# Reshaping a minibinder against a cyanobacterial TubC docking domain protein

The surface covered by the binder is mostly helical, a stretch of aromatic and aliphatic side chains interspersed with charged ones. It belongs to a TubC N-terminal docking domain-containing protein from Cyanobacteriota, and the sequence used may represent only one domain. All structures and binding outcomes described here are computational predictions, and none comes from an assay.

Target sequence: MKIQLDRKLTTCPKTLLCTIRNIPFEVGKIRLLLYSDRGLLLGDISPECVKLSSAEIRCKLRERACAMLQDDEATDAPRSSRDCALELLQAAQEEVRFPTPLDWWFKKFEIFSEESQEVESTRTGLSAYYVLERSRLQKMLDDDRG

Starting binder: NLVVSEKQAKKMEEFLEDMIDDAAIIFGDKKLAKYLEEELEKFKKAPPKDKLKFFLKIVRDVKYYLAQ

Structure prediction before any mutation:
């Protein structure tokens, strides 16, 4: 599993359900998305989940998936809900890769740079400087992957 | 030497406030959070002609800190 950082779009709901904690949370400027190792999006998660261990996240996903399957037995739940629970069980066998503080910083600055370009009504040295600094940060992240 | 508008300066403040919260709550890094709080107060008092250079220095310093 991987926790990926993404930009909140204006069409994103203000409140989402955390896939791991099964509680509602308010979405900030960054979305946290949980992916399986196969690249399947499992859902949104609350920022507090980055403080959990990989084992704790896996345990909570198993608990949620089991609860979802029990609800299917008690109701005529759609097949997609059962398929989602089985995907969570399969993903819970995987270790979790967490974003680093540097990954988080890059995403926040990328969002700020994009928003700053939208606020500037004219092309200025500000916009060019933000683009250049974002590119330097991205190159540093790419070099670290090796 | 670009002069930062009030609207742009407010956006820079919001970014720094957001990073203070991330440092304290998400990273659990009280040292970084305190540094950013102190730098934000200095940024608020800086003349408009100096705000851009000041902000970008903070961004760069935090980047190098987190890269260690």
């Amino acid at each position: 599993m991987k926790i990926q950082l993404d930009r909140k779009l204006t069409t994103c709901p203000k409140t989402l359900l955390c896939t791991i904690r099964n509680i509602p949370f308010e979405v900030g400027k960054i979305r946290l998305l949980l992916y399986s190792d196969r690249g399947l999006l499992l859902g949104d998660i609350s920022p507090e989940c980055v403080k959990l261990s990989s084992a704790e996240i896996r345990c909570k996903l198993r608990e949620r998936a089991c609860a979802m399957l029990q609800d299917d037995e008690a109701t005529d739940a759609p097949r997609s809900s059962r398929d989602c629970a089985l995907e969570l069980l399969q993903a819970a066998q995987e270790e979790v890769r967490f974003p680093t503080p540097l990954d988080w910083w890059f995403k926040k600055f990328e969002i700020f740079s994009e928003e700053s370009q939208e606020v500037e009504s004219t092309r200025t040295g500000l916009s060019a400087y933000y683009v250049l600094e974002r590119s330097r940060l991205q190159k540093m992240l790419d070099d670290d992957r090796g | 030497n670009l002069v930062v508008s009030e609207k742009q300066a407010k956006k820079m403040e919001e970014f720094l406030e957001d990073m203070i919260d991330d440092a304290a709550i998400i990273f659990g890094d009280k040292k970084l959070a305190k540094y950013l709080e102190e730098e934000l107060e200095k940024f608020k008092k800086a003349p408009p002609k100096d705000k851009l250079k000041f902000f970008l220095k903070i961004v760069r310093d935090v980047k190098y800190y987190l890269a260690q």

The 68-residue binder meets the target through helices 1 and 3. Each round mutates the parent, meaning the best design so far, and is judged against it.

## Round 1: D18E, D22S and F55Y

With D18E, D22S and F55Y, the design ranks far lower than the starting parent. In helix 1, D18 lies against target K108 and D22 forms a salt bridge with it, which serine cannot do. F55, in helix 3, gains a hydroxyl on a ring that contacts target F112. The mutant cannot be placed reliably, so the cause remains open.

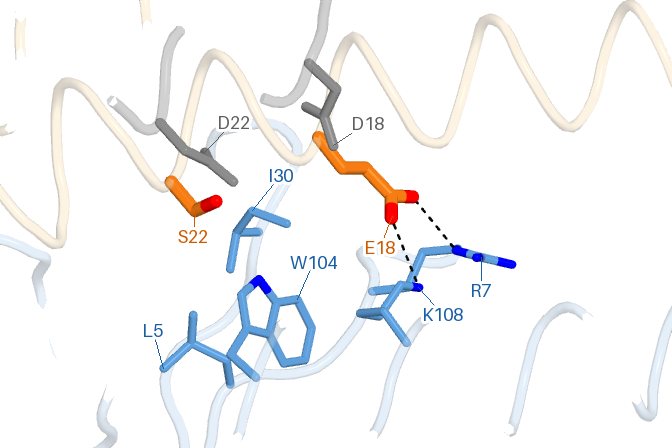
D18E and D22S near target W104 and K108, with old side chains in gray, new ones in orange and target residues in blue. Dashes in these pictures mark polar contacts in a single prediction; the text follows the consensus of the predictions, so the two can differ.

## Round 2: F15N, L56Q and V59F

The combination of F15N, L56Q and V59F is computed to be strongly unfavorable. In the parent, F15 meets target K108, F109 and F112, L56 meets Y129 and Y130, and V59 meets W105 and F109. Polar amides and a bulky ring could all disturb this hydrophobic fit, but no dependable model of the complex emerges.

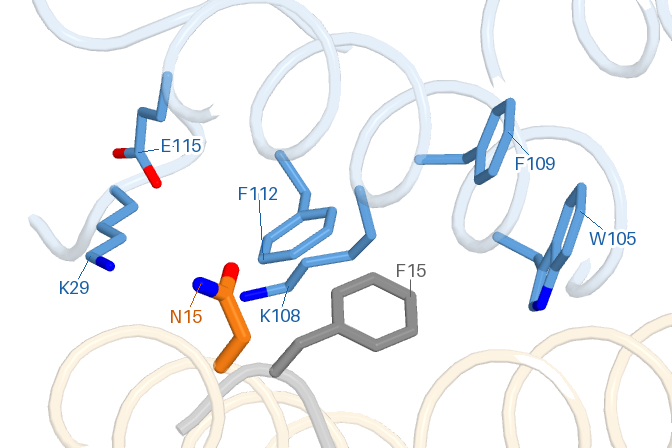
F15N beside target K108, F109 and F112.

## Round 3: F15M, D22Y and L52W

F15M, D22Y and L52W give a poorer predicted binder. M15 keeps the partners of the phenylalanine, and W52 touches target L126 as leucine does. Y22 lies against target W104 and K108 but cannot form the salt bridge. That loss may contribute, although none of the mutations is isolated.

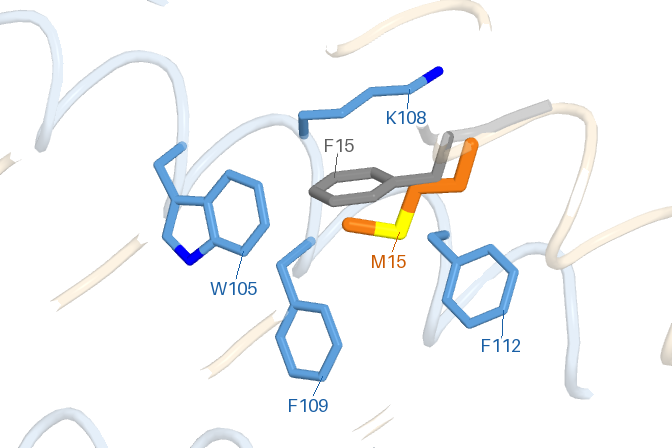
F15M with target W105, K108, F109 and F112.

## Round 4: K7R, Q8N and K11M

Predicted affinity is essentially unchanged by K7R, Q8N and K11M, all in helix 1. R7 only grazes target V119, and the shorter N8 loses glutamine's hydrogen bonds to target S116 and Y130. M11, however, settles against target E115, S116 and V119, where lysine makes little contact. Gains and losses may cancel, and the parent stays.

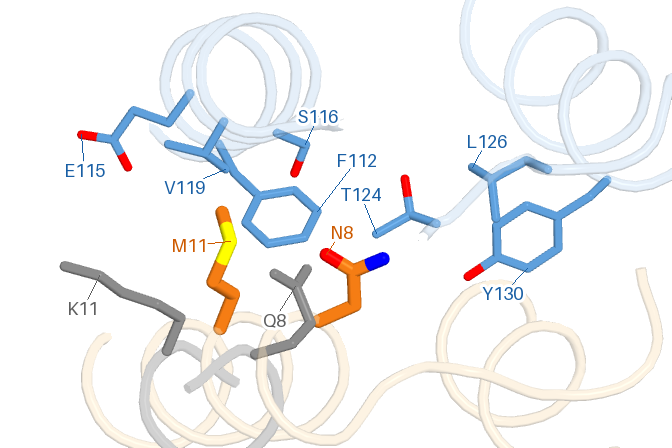
Q8N and K11M near target E115, S116, V119 and Y130.

## Round 5: M12Y, D18Y and L56F

The design carrying M12Y, D18Y and L56F ranks far lower. Aromatic rings replace smaller side chains that face the target at F112 (M12), K108 (D18), and Y129 and Y130 (L56). Crowding is plausible, but the predicted placement is too uncertain to show it.

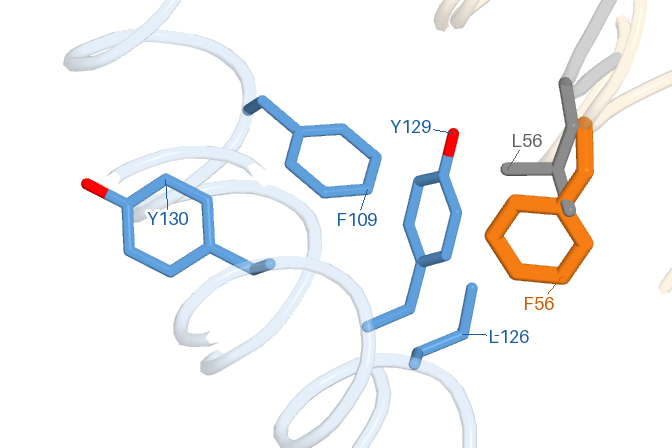
L56F beside target Y129 and Y130.

## Round 6: F27E and F55G

F27E with F55G makes a much poorer predicted binder. The first puts a charge where a ring rests on target P101 and W104, and the second removes the side chain facing target F112. Glycine also tends to destabilize helices. No credible bound arrangement is found, and either mutation could be responsible.

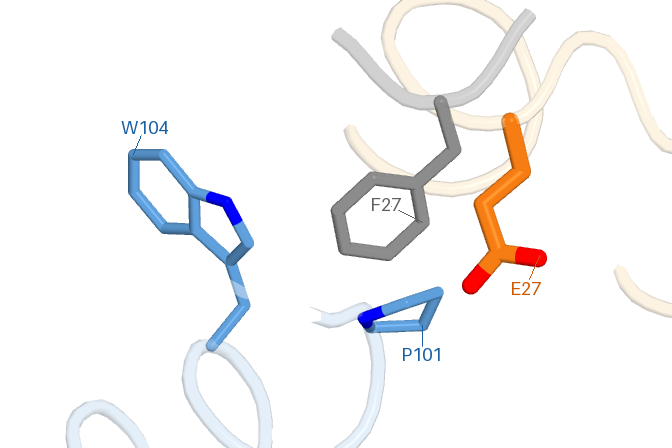
F27E next to target P101 and W104.

## Round 7: M12G, F15L and L52Y

Predicted affinity is far lower with M12G, F15L and L52Y. L15 retains its predecessor's contacts, and Y52 reaches target Y129 as well as L126. G12, however, hardly meets target F112, and binder F55 loses that ring too, although K11 moves onto it. Poorer coverage of F112 is a possible explanation.

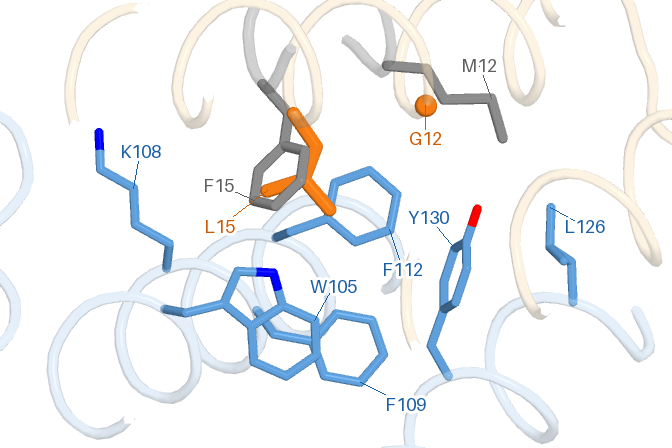
F15L and M12G around target F109, F112 and Y130.

## Round 8: Q8M, K11M and D22E

Q8M, K11M and D22E together rank higher, and this design becomes the parent. M8 trades hydrogen bonds for close contact with target S116, V119, E120 and Y130, while M11 covers F112, E115, S116 and V119. Flexible, nonpolar methionines seem suited to this partly hydrophobic patch. The longer E22 keeps the salt bridge to target K108 and adds a hydrogen bond to W104. Since M11 also appears in the neutral round 4, it may not suffice alone.

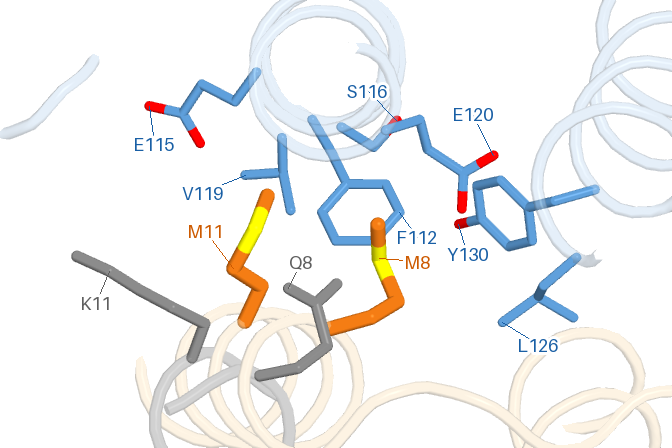
Q8M and K11M against target F112, S116, V119 and Y130.

## Round 9: E22Y, V59I and K63V

The design with E22Y, V59I and K63V ranks about level with its parent, which is kept. Y22 gives up the salt bridge and hydrogen bond but touches target I30, W104 and K108. In helix 3, I59 extends to target L137, V63 meets L102, W105, L137 and M140, and binder R60 pairs with target E133. These gains may offset the lost polar contacts.

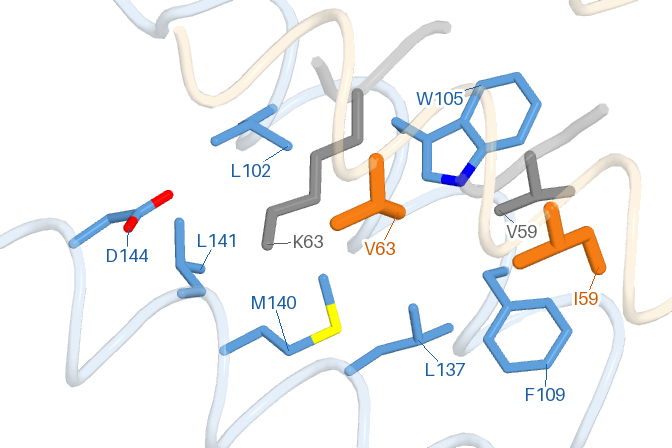
K63V and V59I near target L102, W105, F109 and L137.

## Round 10: E22F and L66D

E22F and L66D are computed to be highly unfavorable together. F22 stays against target W104 and K108 without glutamate's polar bonds. D66 disengages from the patch that leucine covers, target P101, L102 and W105, and the binder changes position. Because an aromatic residue at 22 is tolerated in round 9, the charge facing this nonpolar patch is the likelier cause.

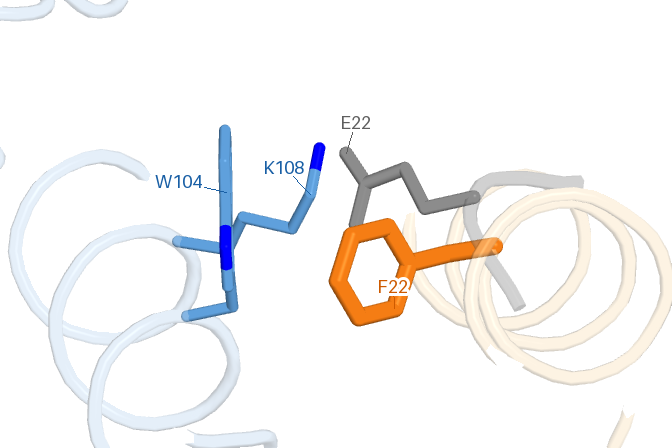
E22F beside target W104 and K108.

## Round 11: L2A and Y64F

L2A and Y64F leave predicted affinity about the same, and neither is retained. In the parent, L2 in the N-terminal loop only brushes target G125 and L126, as Y64 in helix 3 does M140. Neither replacement keeps a persistent contact, which suggests that these marginal interactions contribute little.

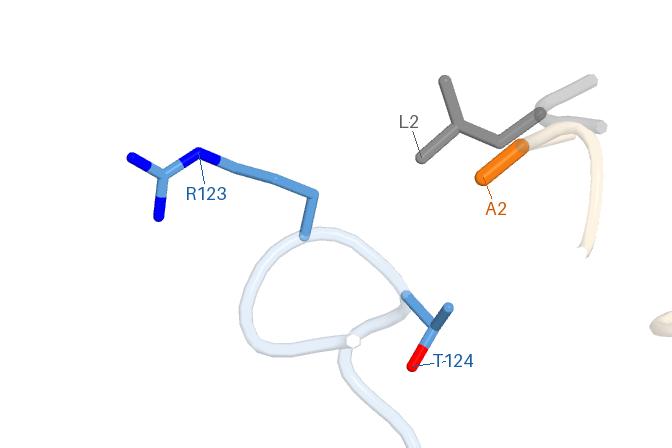
L2A near target R123 and T124, with the old binder superimposed on the new pose.

## Round 12: M12H, I26L and K63M

M12H, I26L and K63M yield a better predicted binder, and all are carried forward. H12 preserves contact with target F112 and Y130 and adds a hydrogen bond to the tyrosine. L26, in helix 1, reaches target V50 as well as P47 and W104. M63 lies against target L102, W105 and L137, a nonpolar setting that probably suits it better than it suits lysine. Binder E22 also gains a hydrogen bond to target W105. The credit cannot be divided among the mutations.

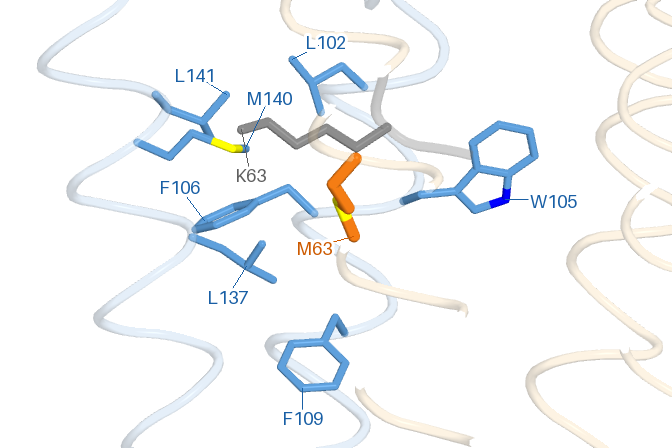
K63M among target L102, W105, F106 and L137.

## Round 13: V3M and M19V

Predicted affinity is lower after V3M and M19V. Loop position 3 remains at the fringe of target L126, and V19 still touches target W105. Nearby, binder E22 loses its hydrogen bond to W105 and H12 its packing with Y130, though other contacts form. The short, branched valine may fit helix 1 less well, but the contacts give no clear explanation.

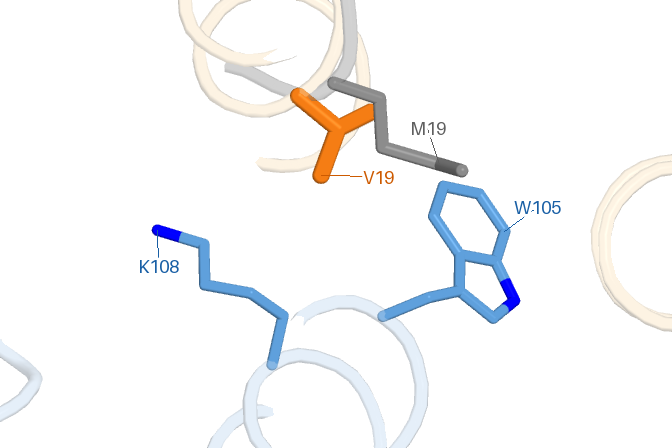
M19V next to target W105 and K108.

## Round 14: A23G, F27P and F55I

A23G, F27P and F55I rank far below the parent. G23 leaves target W105, and P27 leaves P101, W104 and W105. I55 touches target L126 instead of F112 and Y130 as the binder moves to a different position. Glycine and proline may weaken the end of helix 1 besides uncovering the tryptophans.

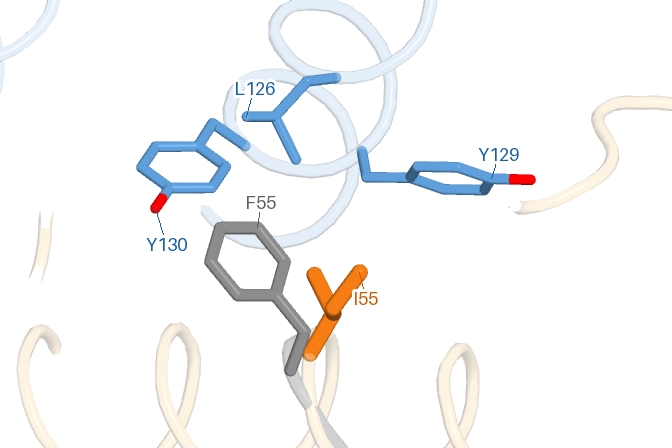
F55I near target L126, Y129 and Y130, with the old binder overlaid on the new pose.

## Round 15: S5W, M8L and E22Q

The result of S5W, M8L and E22Q is a far poorer predicted binder. W5, in the loop, finds no lasting partner. L8 keeps target S116 and V119 and adds L126, but loses F112 and Y130. Q22 still touches target K108, without the salt bridge or the hydrogen bonds to W104 and W105. Losses at both ends of helix 1 may compound each other.

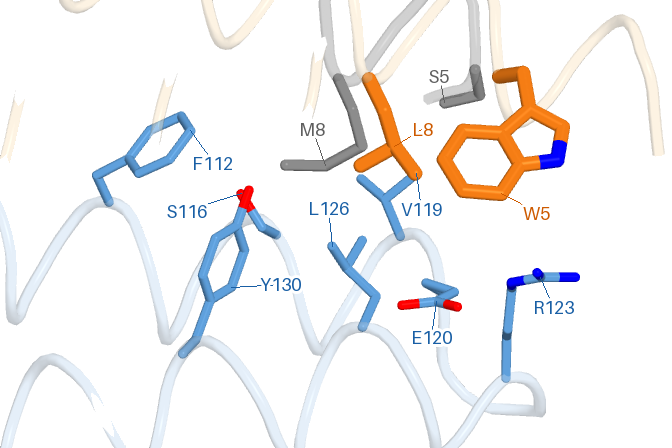
M8L and S5W near target S116, V119, L126 and Y130.

## Round 16: F15M and V62A

With F15M and V62A, predicted affinity is higher, and both mutations are kept. M15 still meets target K108, F109 and F112, and A62 still meets W105. Binder D18 and E22 now lie against K108, and L36 in helix 2 reaches W105. Smaller side chains may let the helices settle closer, although the contacts do not establish this. F15M also appears in the lower-ranking round 3, so its effect may depend on the accompanying residues.

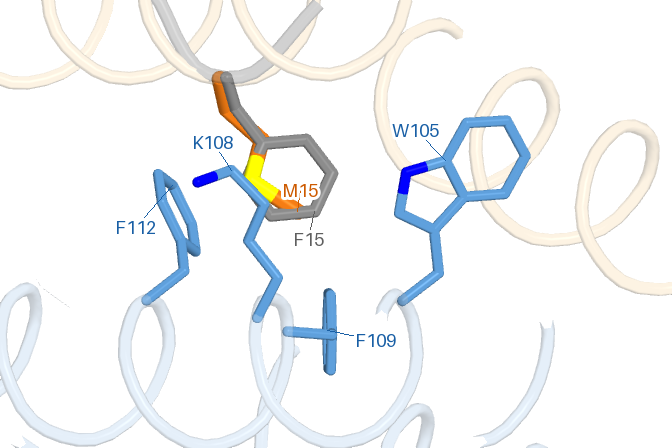
F15M against target W105, K108, F109 and F112.

## The final design

The design from round 16 is the best overall and ranks far higher than the start, with a confidently predicted interface. It carries Q8M, K11M, M12H, F15M, D22E, I26L, V62A and K63M.

Final binder: NLVVSEKMAKMHEEMLEDMIDEAAILFGDKKLAKYLEEELEKFKKAPPKDKLKFFLKIVRDAMYYLAQ

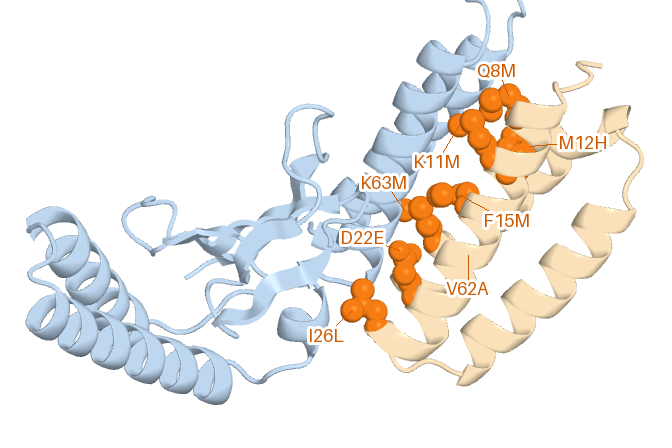
The whole final complex, with the target in pale blue, the binder in pale orange and side chains that differ from the start as orange spheres.

## What the target asks of a binder

The predictions favor broad nonpolar coverage of the target's aromatic residues. Around target W104 and W105, this comes from binder M19, A23, L26, F27, A62, M63 and L66. Around target F109, F112 and Y130, it comes from M15, F55, L56 and V59, extended toward V119 by methionines at 8 and 11. Polar groups are favored where they have a partner: histidine at 12 for target Y130, and glutamate at 22 for K108 and the tryptophans, although tyrosine at 22 is tolerated in one combination.

The predictions disfavor designs with charges at binder positions 27 or 66, glycine or proline in the contacting helices, or polar amides at 15 and 56. Every design that replaces F55 or L56 ranks far lower. Because mutations are always made in groups, these preferences describe combinations more securely than single residues.